The starting design was an 87-residue minibinder directed at a PD-(D/E)XK nuclease family transposase from Robinsoniella, or possibly one domain of it. It rested its second and third helices on a largely helical surface of the target. Every structure and outcome described here was computed, and none was measured.

Target sequence: MLEPENELLQWAKFLNGKREEDFKEMAEKNEYINEAYQILKNISADDRKRIEYESREKAIRDYNHLIYMAKKEGVEEGMEKGREAGIEAFIQDNTEEGITHERIVEKLQKHFNLDLVSAEEYYEKYR

Starting binder sequence: SLSLTEEEDENLNPEEKEERAEQFKAMILLAFNIIDFLDKLIAMIQAKAGGSDDPEARRQVRALRYLRARVQGISDTVQRRLRKLQQ

Co-folded model of the target and the binder:
């Protein structure tokens, strides 16, 4: 079986009318690929060019959207991890200084904008 | 070579990871191009059928959708590997 990147390249070459011999071998082994091969052989040159141009334009937009969303998701994930690490360090530092449970929870609520239930849960977790 | 396993991705140094990430991004763009091409070809076949129940059109669309699904599967795998590589 072809490696994923090699198969993808062969599909692209075939769909653009290049290196049909490699794709023909796959078509001989699969009924659905063979049917797709026949369709692609019979598409008119004008229809093919129009479809190729339109699909390239859309693919670039979809790719840019994917990359944008991936960057946004990664930034949000990093902020949450950093916030929790800060809460852990805060609790440990205050506990080592001998500050009382009630005072630490009060500070957590103020400094990290946590409700009482959440602050107590973090305190119990990292005390 | 683009044949490194997912486990080997984790052992790459930062420069190697950046190069592999660019390779995956190129593969994803290529997959999007193929998928969008197939979608437009399917739409053209269905438009020429004019909404009628045409057995040949149904067979053609089924074959193109099979191909689309294979490419989508590859794209999904590469996207997952890219996210893991960049963690």
């Amino acid at each position: 079986m072809l490696e994923p990147e090699n198969e993808l390249l062969q599909w692209a070459k075939f769909l653009n009318g290049k290196r049909e011999e490699d794709f023909k071998e796959m078509a001989e082994k699969n009924e659905y690929i063979n049917e797709a091969y026949q369709i692609l052989k019979n598409i008119s040159a004008d229809d093919r060019k129009r479809i190729e141009y339109e699909s390239r334009e859309k693919a670039i937009r979809d790719y840019n959207h994917l990359i944008y969303m991936a960057k946004k998701e990664g930034v949000e994930e990093g902020m949450e991890k950093g916030r929790e690490a800060g809460i852990e360090a805060f609790i440990q530092d205050n506990t080592e200084e001998g500050i009382t449970h009630e005072r630490i929870v009060e500070k957590l609520q103020k400094h990290f904008n946590l409700d009482l239930v959440s602050a107590e849960e973090y305190y119990e977790k990292y005390r | 070579s683009l044949s490194l396993t997912e486990e080997e991705d984790e052992n790459l140094n930062p420069e190697e990871k950046e190069e592999r990430a660019e390779q995956f991004k190129a593969m994803i763009l290529l997959a999007f191009n193929i998928i969008d091409f197939l979608d437009k070809l399917i739409a053209m076949i269905q438009a020429k059928a004019g909404g009628s129940d045409d057995p040949e059109a149904r067979r053609q669309v089924r074959a193109l959708r099979y191909l689309r699904a294979r490419v989508q599967g590859i794209s999904d795998t590469v996207q997952r590997r890219l996210r893991k590589l960049q963690q």

The binder's second helix made most of the contacts. Its Leu29 and Phe32 lay against the target's Ala59 and Tyr63, its Phe37 sat among the target's Leu15, Leu40 and Ile51, and its Asp36 and Lys40 faced a polar stretch around the target's Ser55. The third helix added nonpolar contacts and salt bridges to the target's Glu7 and Glu35. Each round mutated the binder and compared the result with the incumbent, the best design up to then.

The first round put tyrosine in place of Lys40, and the variant was predicted to perform far worse than the incumbent. The ring still touched the target's Ile51 and Glu54 but not Ser55, and the binder's Leu2 lost the target's Glu5. A flexible, positive side chain probably suited the neighborhood of Glu54 better than a rigid, neutral one.

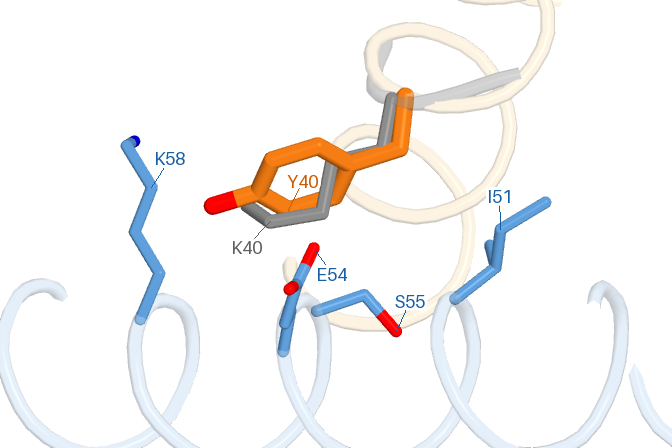
Tyrosine in place of Lys40 near the target's Ile51, Glu54, Ser55 and Lys58, with the old side chain gray, the new one orange and target residues blue. In every panel, a dashed line is a polar contact in that particular model; only those that persist from model to model count as bonds in the text.

With phenylalanine in place of Ile28, the predicted hold on the target was much looser. Isoleucine had only grazed the target's Tyr63 and Leu66. The variant could not be placed with confidence, so there were no new contacts to explain the loss.

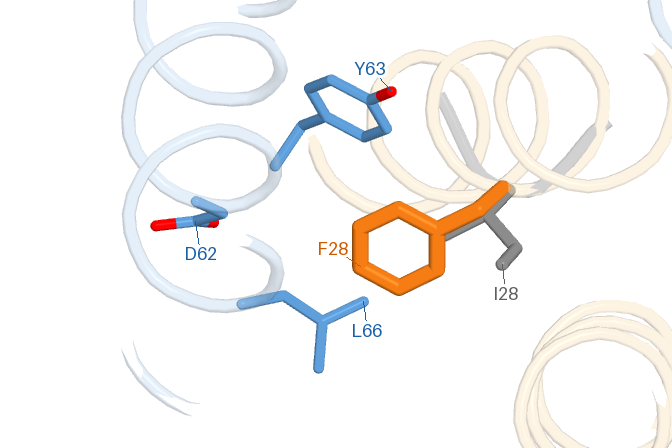
Phenylalanine in place of Ile28, laid onto the incumbent's pose near the target's Asp62, Tyr63 and Leu66.

Phenylalanine in place of Ile28, now with leucine in place of Tyr66, likely disfavored complex formation strongly. The binder's Tyr66 had rested on the target's Tyr32, but again no reliable pose emerged. Since Phe28 alone had fared similarly, little could be learned about the leucine.

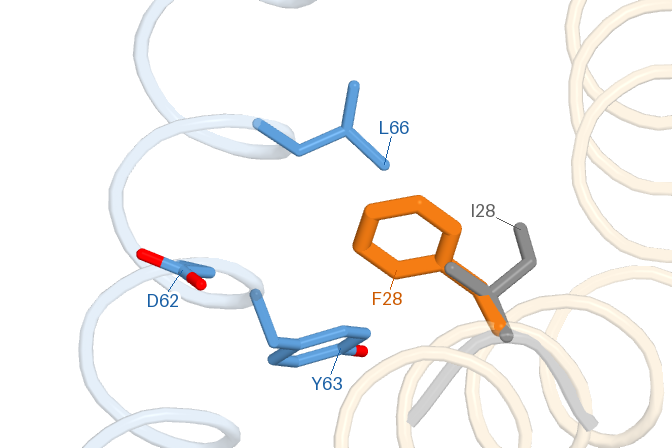
Phenylalanine in place of Ile28 in the double variant, laid onto the incumbent's pose near the target's Asp62, Tyr63 and Leu66.

A variant with phenylalanine in place of both Leu2 and Lys25 was predicted to perform on par with the incumbent. Phe2, in the binder's opening loop, kept contact with the target's Glu5, hydrogen-bonded to it through the backbone and reached Pro4. Phe25 covered the target's Tyr63 and Ile67, as lysine had. The added contacts brought no net advantage, and neither mutation was kept.

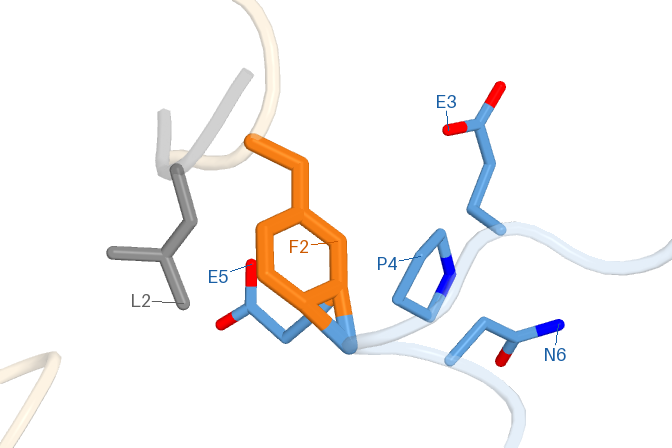
Phenylalanine in place of Leu2 near the target's Pro4 and Glu5, with the old binder laid onto the new pose.

Glutamate in place of Asp36 loosened the modelled hold. Aspartate had lain against the target's Ser55 and Lys58, forming a salt bridge with Lys58 and a hydrogen bond to the backbone of Ala59, though it sat close to the like charge of Asp62. Glutamate kept only the salt bridge, and the binder's Leu29 lost the target's Ala59 and Ile60. The extra methylene seemed too much for the site.

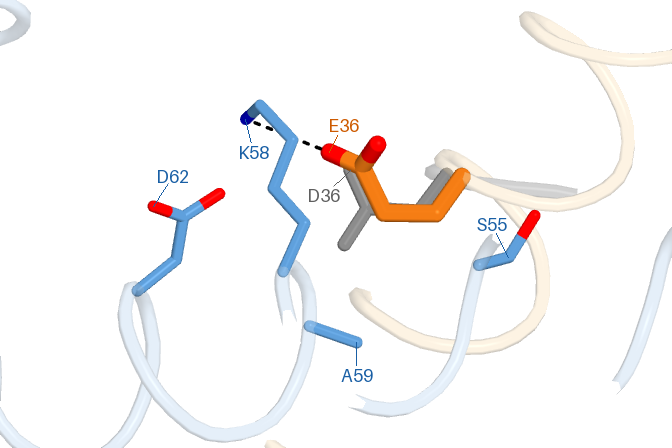
Glutamate in place of Asp36 near the target's Ser55, Lys58, Ala59 and Asp62.

Leucine in place of Ile28, together with tryptophan in place of Arg70, likely disfavored the complex. Leu28 met the target's Tyr63 and Leu66 more fully, while Trp70 gave up arginine's salt bridge to the target's Glu7 and lay on Met26. The lost charge pair was a plausible cost, although the two mutations were not separated.

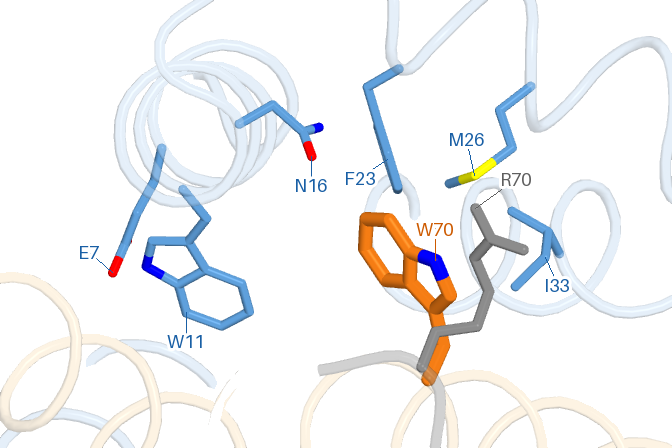
Tryptophan in place of Arg70, with the target's Glu7, Trp11 and Met26 among the residues drawn.

With threonine in place of both Asp36 and Met44, the design was predicted to perform worse than the incumbent. Thr36 still touched the target's Ser55 and Lys58 but made neither of aspartate's polar bonds. Methionine had spanned the target's Ile43, Asp47 and Ile51, whereas the short Thr44 just brushed Ile51. Either loss could have mattered.

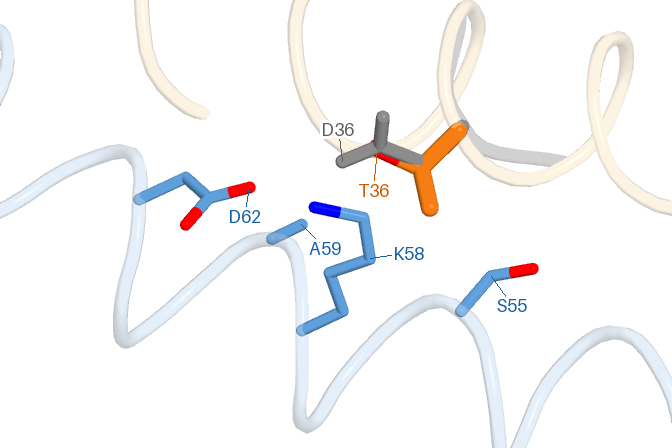
Threonine in place of Asp36 near the target's Ser55, Lys58, Ala59 and Asp62.

Methionine in place of Phe32 gave a looser predicted hold. It kept the ring's contacts with the target's Asp62, Tyr63 and Leu66 but lost Ala59, and the salt bridge from the binder's Arg59 to the target's Glu35 also disappeared. The slender chain may have filled the space over Ala59 less well.

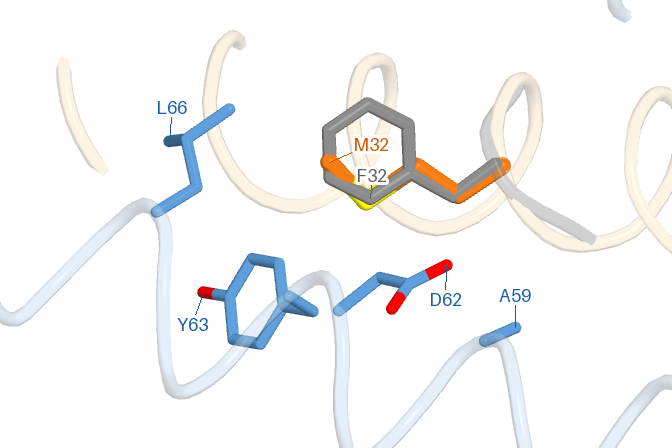
Methionine in place of Phe32 near the target's Ala59, Asp62, Tyr63 and Leu66.

Glutamine in place of Asp36 likely disfavored complex formation by a wide margin. No trustworthy pose was obtained, leaving the cause open. Glutamine has the length of glutamate without the charge that pairs with the target's Lys58, which may have combined two disadvantages.

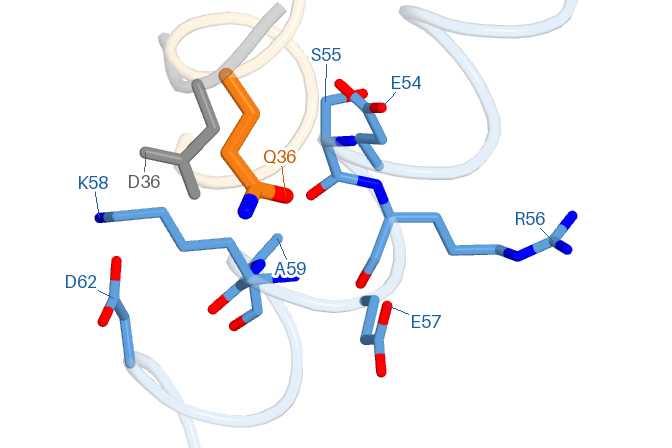
Glutamine in place of Asp36, laid onto the incumbent's pose near the target's Ser55, Lys58, Ala59 and Asp62.

The variant with histidine in place of Gln79 was expected to perform worse than the incumbent. Glutamine, on the third helix, had leaned on the target's Leu66, while histidine found no lasting partner. Contacts shifted both ways elsewhere, so the loss at Leu66 may have been only part of the reason.

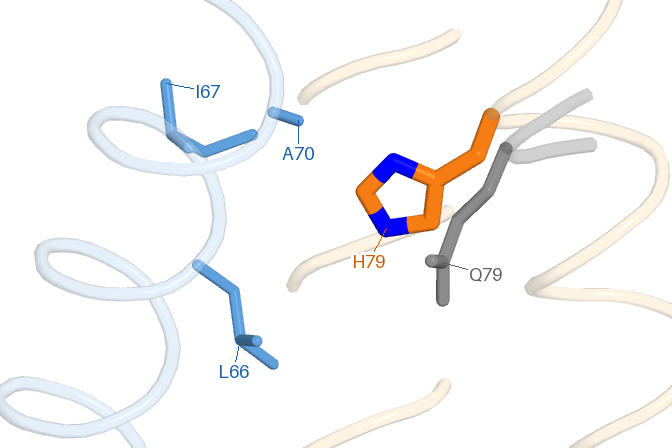
Histidine in place of Gln79 near the target's Leu66, Ile67 and Ala70.

Asparagine in place of Asp36 tightened the predicted hold. The amide stayed against the target's Ser55 and Lys58. It gave up the salt bridge and the bond to Ala59, but hydrogen-bonded to Asp62, which aspartate's charge would have repelled. The binder's Lys40 also gained a salt bridge to the target's Glu54. Given the results with glutamate and glutamine, the site appeared to favor a neutral hydrogen-bond donor with aspartate's reach. This design became the incumbent.

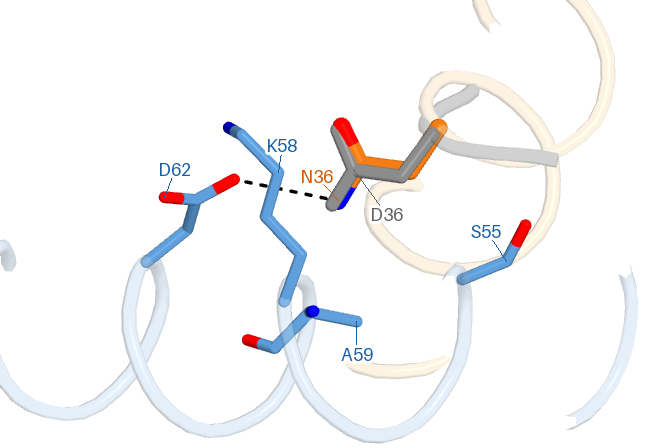
Asparagine in place of Asp36 near the target's Ser55, Lys58, Ala59 and Asp62.

Phenylalanine in place of Leu29 likely favored complex formation. It touched the same target residues as leucine, Ala59, Ile60 and Tyr63, and its broader face presumably covered that nonpolar patch more completely. Nearby, the binder's Ile28 settled onto the target's Leu66, and Ala31 took over from Leu30 against the target's Leu8. Phe29 was carried forward with Asn36.

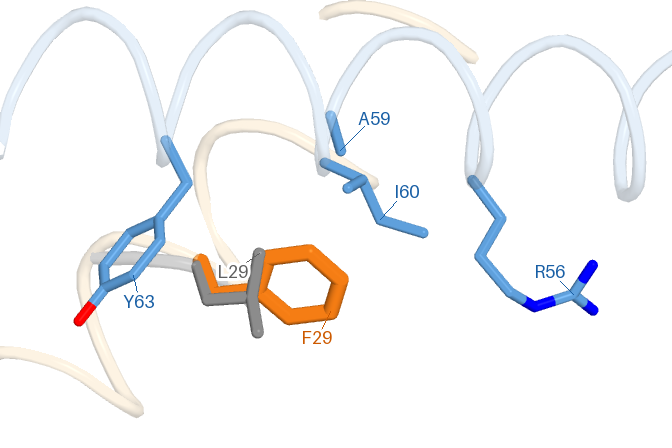
Phenylalanine in place of Leu29 near the target's Arg56, Ala59, Ile60 and Tyr63.

Arginine in place of Lys40, with lysine in place of Gln79, was predicted to perform worse than the incumbent. Arg40 reproduced lysine's contact with the target's Ile51 and its salt bridge to Glu54. Lys79 scarcely reached the target's Leu66, and the binder's Ala31 lost the target's Leu8. The earlier histidine result cast suspicion on position 79, without settling the matter.

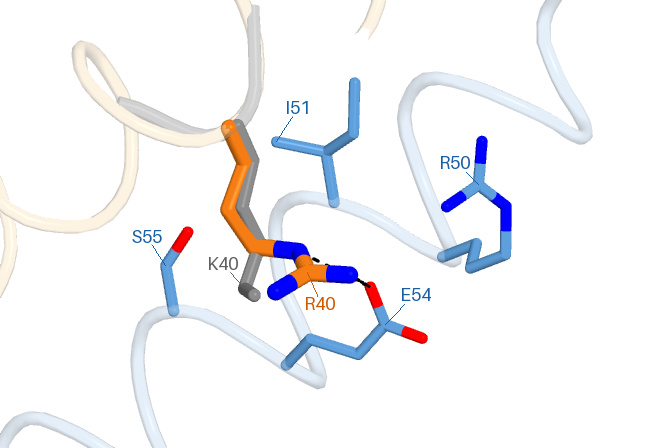
Arginine in place of Lys40 near the target's Arg50, Ile51, Glu54 and Ser55.

Tyrosine in place of Asn33, with arginine in place of Lys40, made the computed hold tighter. In the incumbent, Asn33 only skimmed the target's Ser55, Arg56 and Ala59. Tyrosine lay against Leu15, Ser55 and Arg56 and hydrogen-bonded to Asn16, as suits a ring tipped with a hydroxyl. Arg40 kept the bridge to the target's Glu54 but approached the like charge of Arg61. The new contacts pointed to tyrosine, though neither mutation was tested alone, and both entered the incumbent.

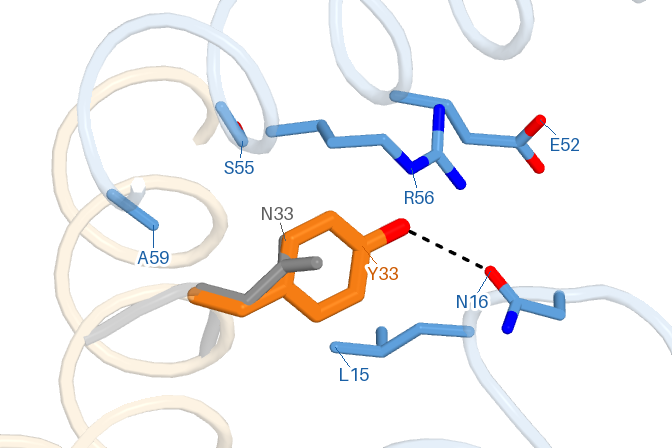
Tyrosine in place of Asn33, with the target's Leu15, Asn16, Ser55 and Arg56 among the residues drawn.

Lysine in place of Ser1, with threonine in place of Leu64, likely disfavored the complex. Serine's faint contact with the target's Glu5 vanished. Leucine had rested on the target's Ala36 and Ile39, but the smaller, more polar threonine hardly reached Ile39. The binder's Tyr33 and Leu38 also lost the target's Leu15 and Trp11, respectively. Thinner nonpolar packing was a reasonable explanation for the pair's result.

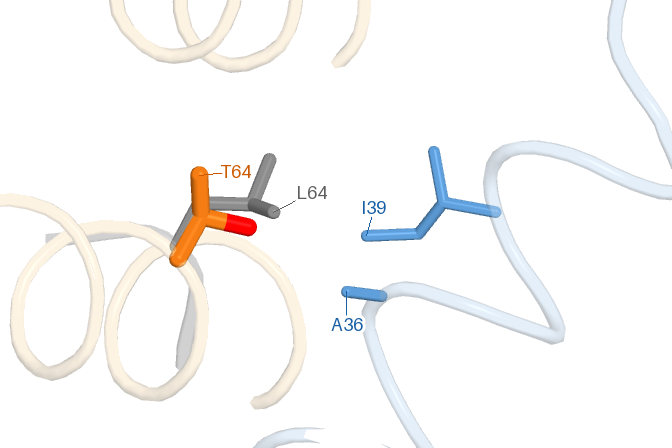
Threonine in place of Leu64 near the target's Ala36 and Ile39.

With leucine in place of Phe32, the variant was predicted to match the incumbent, which was retained. Leucine let go of the target's Leu66 but kept Ala59, Asp62 and Tyr63. Methionine had lost Ala59 instead, in an earlier background, which suggested that covering the target's Ala59 mattered more than aromatic character.

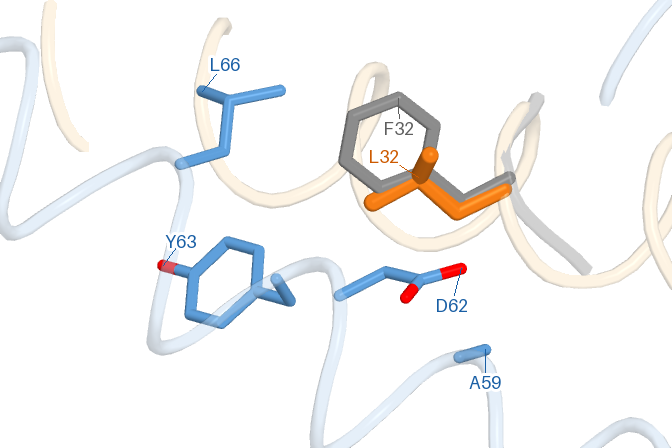
Leucine in place of Phe32 near the target's Ala59, Asp62, Tyr63 and Leu66.

Phenylalanine in place of Leu41 loosened the modelled hold. Leucine had touched only the target's Leu40, and the ring added Ile39, Ile43 and Ile51. However, the binder's Phe37 lost the target's Leu40 and Ser55, and its Leu38 lost the target's Trp11. The larger residue seemed to gain its contacts at its neighbors' expense.

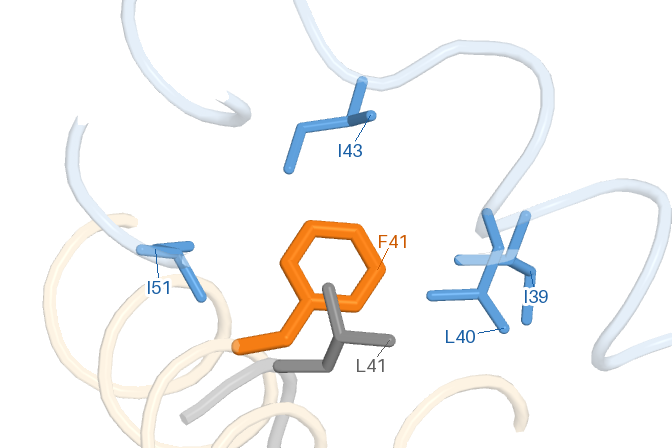
Phenylalanine in place of Leu41 near the target's Ile39, Leu40, Ile43 and Ile51.

Glutamate in place of Met27, with tryptophan in place of Ile28, likely disfavored complex formation. Methionine had covered the target's Pro4, Glu5 and Leu8, while glutamate touched only Glu5, another acid. Trp28 reached the target's Leu66 and Ile67, but the binder's Gln79 lost Leu66. Both lost packing and crowding may have contributed.

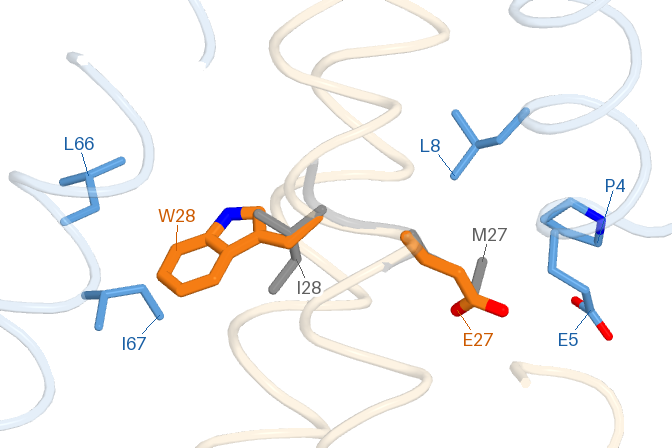
Glutamate in place of Met27 and tryptophan in place of Ile28, with the target's Pro4, Glu5, Leu8, Leu66 and Ile67.

Valine in place of Phe37 was predicted to perform about as well as the incumbent and was not adopted. It kept contact with the target's Leu15, Ile51 and Ser55, including a backbone hydrogen bond to Ser55, but lost Leu40 and Glu52. The binder's Tyr33 picked up the target's Glu52, perhaps making up for some of the missing ring.

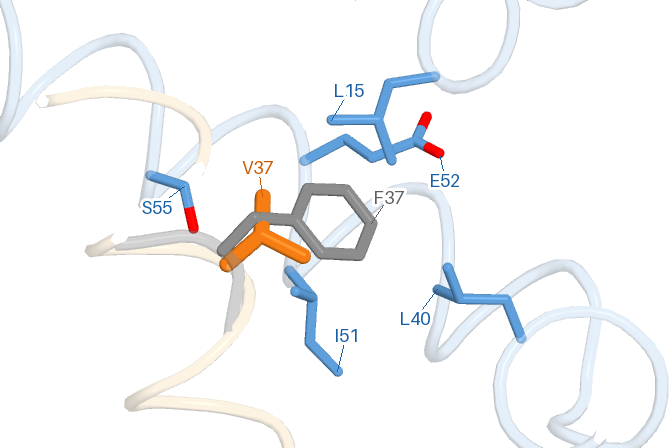
Valine in place of Phe37 near the target's Leu15, Leu40, Ile51, Glu52 and Ser55.

The best design overall carried Phe29, Tyr33, Asn36 and Arg40, all on the second helix. It was predicted to bind far better than the starting design, and its interface was modelled with confidence.

Final binder sequence: SLSLTEEEDENLNPEEKEERAEQFKAMIFLAFYIINFLDRLIAMIQAKAGGSDDPEARRQVRALRYLRARVQGISDTVQRRLRKLQQ

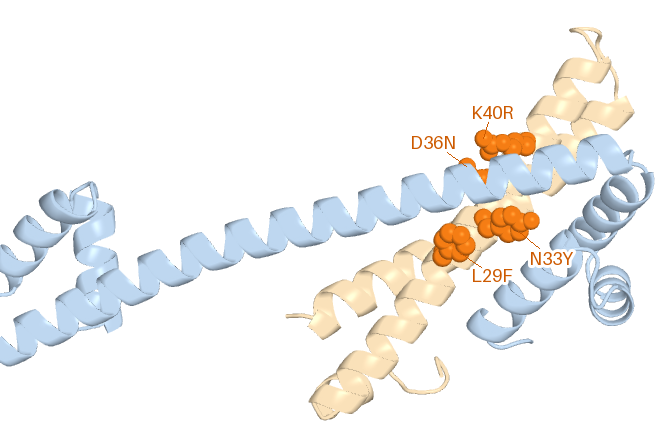
The whole final complex, with the target pale blue, the binder pale orange and the side chains that differ from the start as orange spheres.

Against this target, the predictions favored a second helix with a broad nonpolar ring at position 29, over the target's Ala59, Ile60 and Tyr63, and phenylalanine or leucine at 32. Position 36 did best as a short, neutral amide able to bond with the target's Asp62. Tyrosine at 33, reaching the target's Leu15 and Asn16, was favored together with arginine at 40, where either lysine or arginine could pair with the target's Glu54. Position 37 accepted both a large and a small nonpolar side chain. The binder's Gln79 appeared worth keeping, as did Met27, Met44, Leu64 and Arg70, although those four were changed only alongside other mutations.

The predictions disfavored longer side chains at 36, methionine at 32, tyrosine at 40 and phenylalanine at 28 or 41. Added bulk was favored where it appeared to fill open surface, and disfavored where it seemed to displace contacts that neighboring residues already made.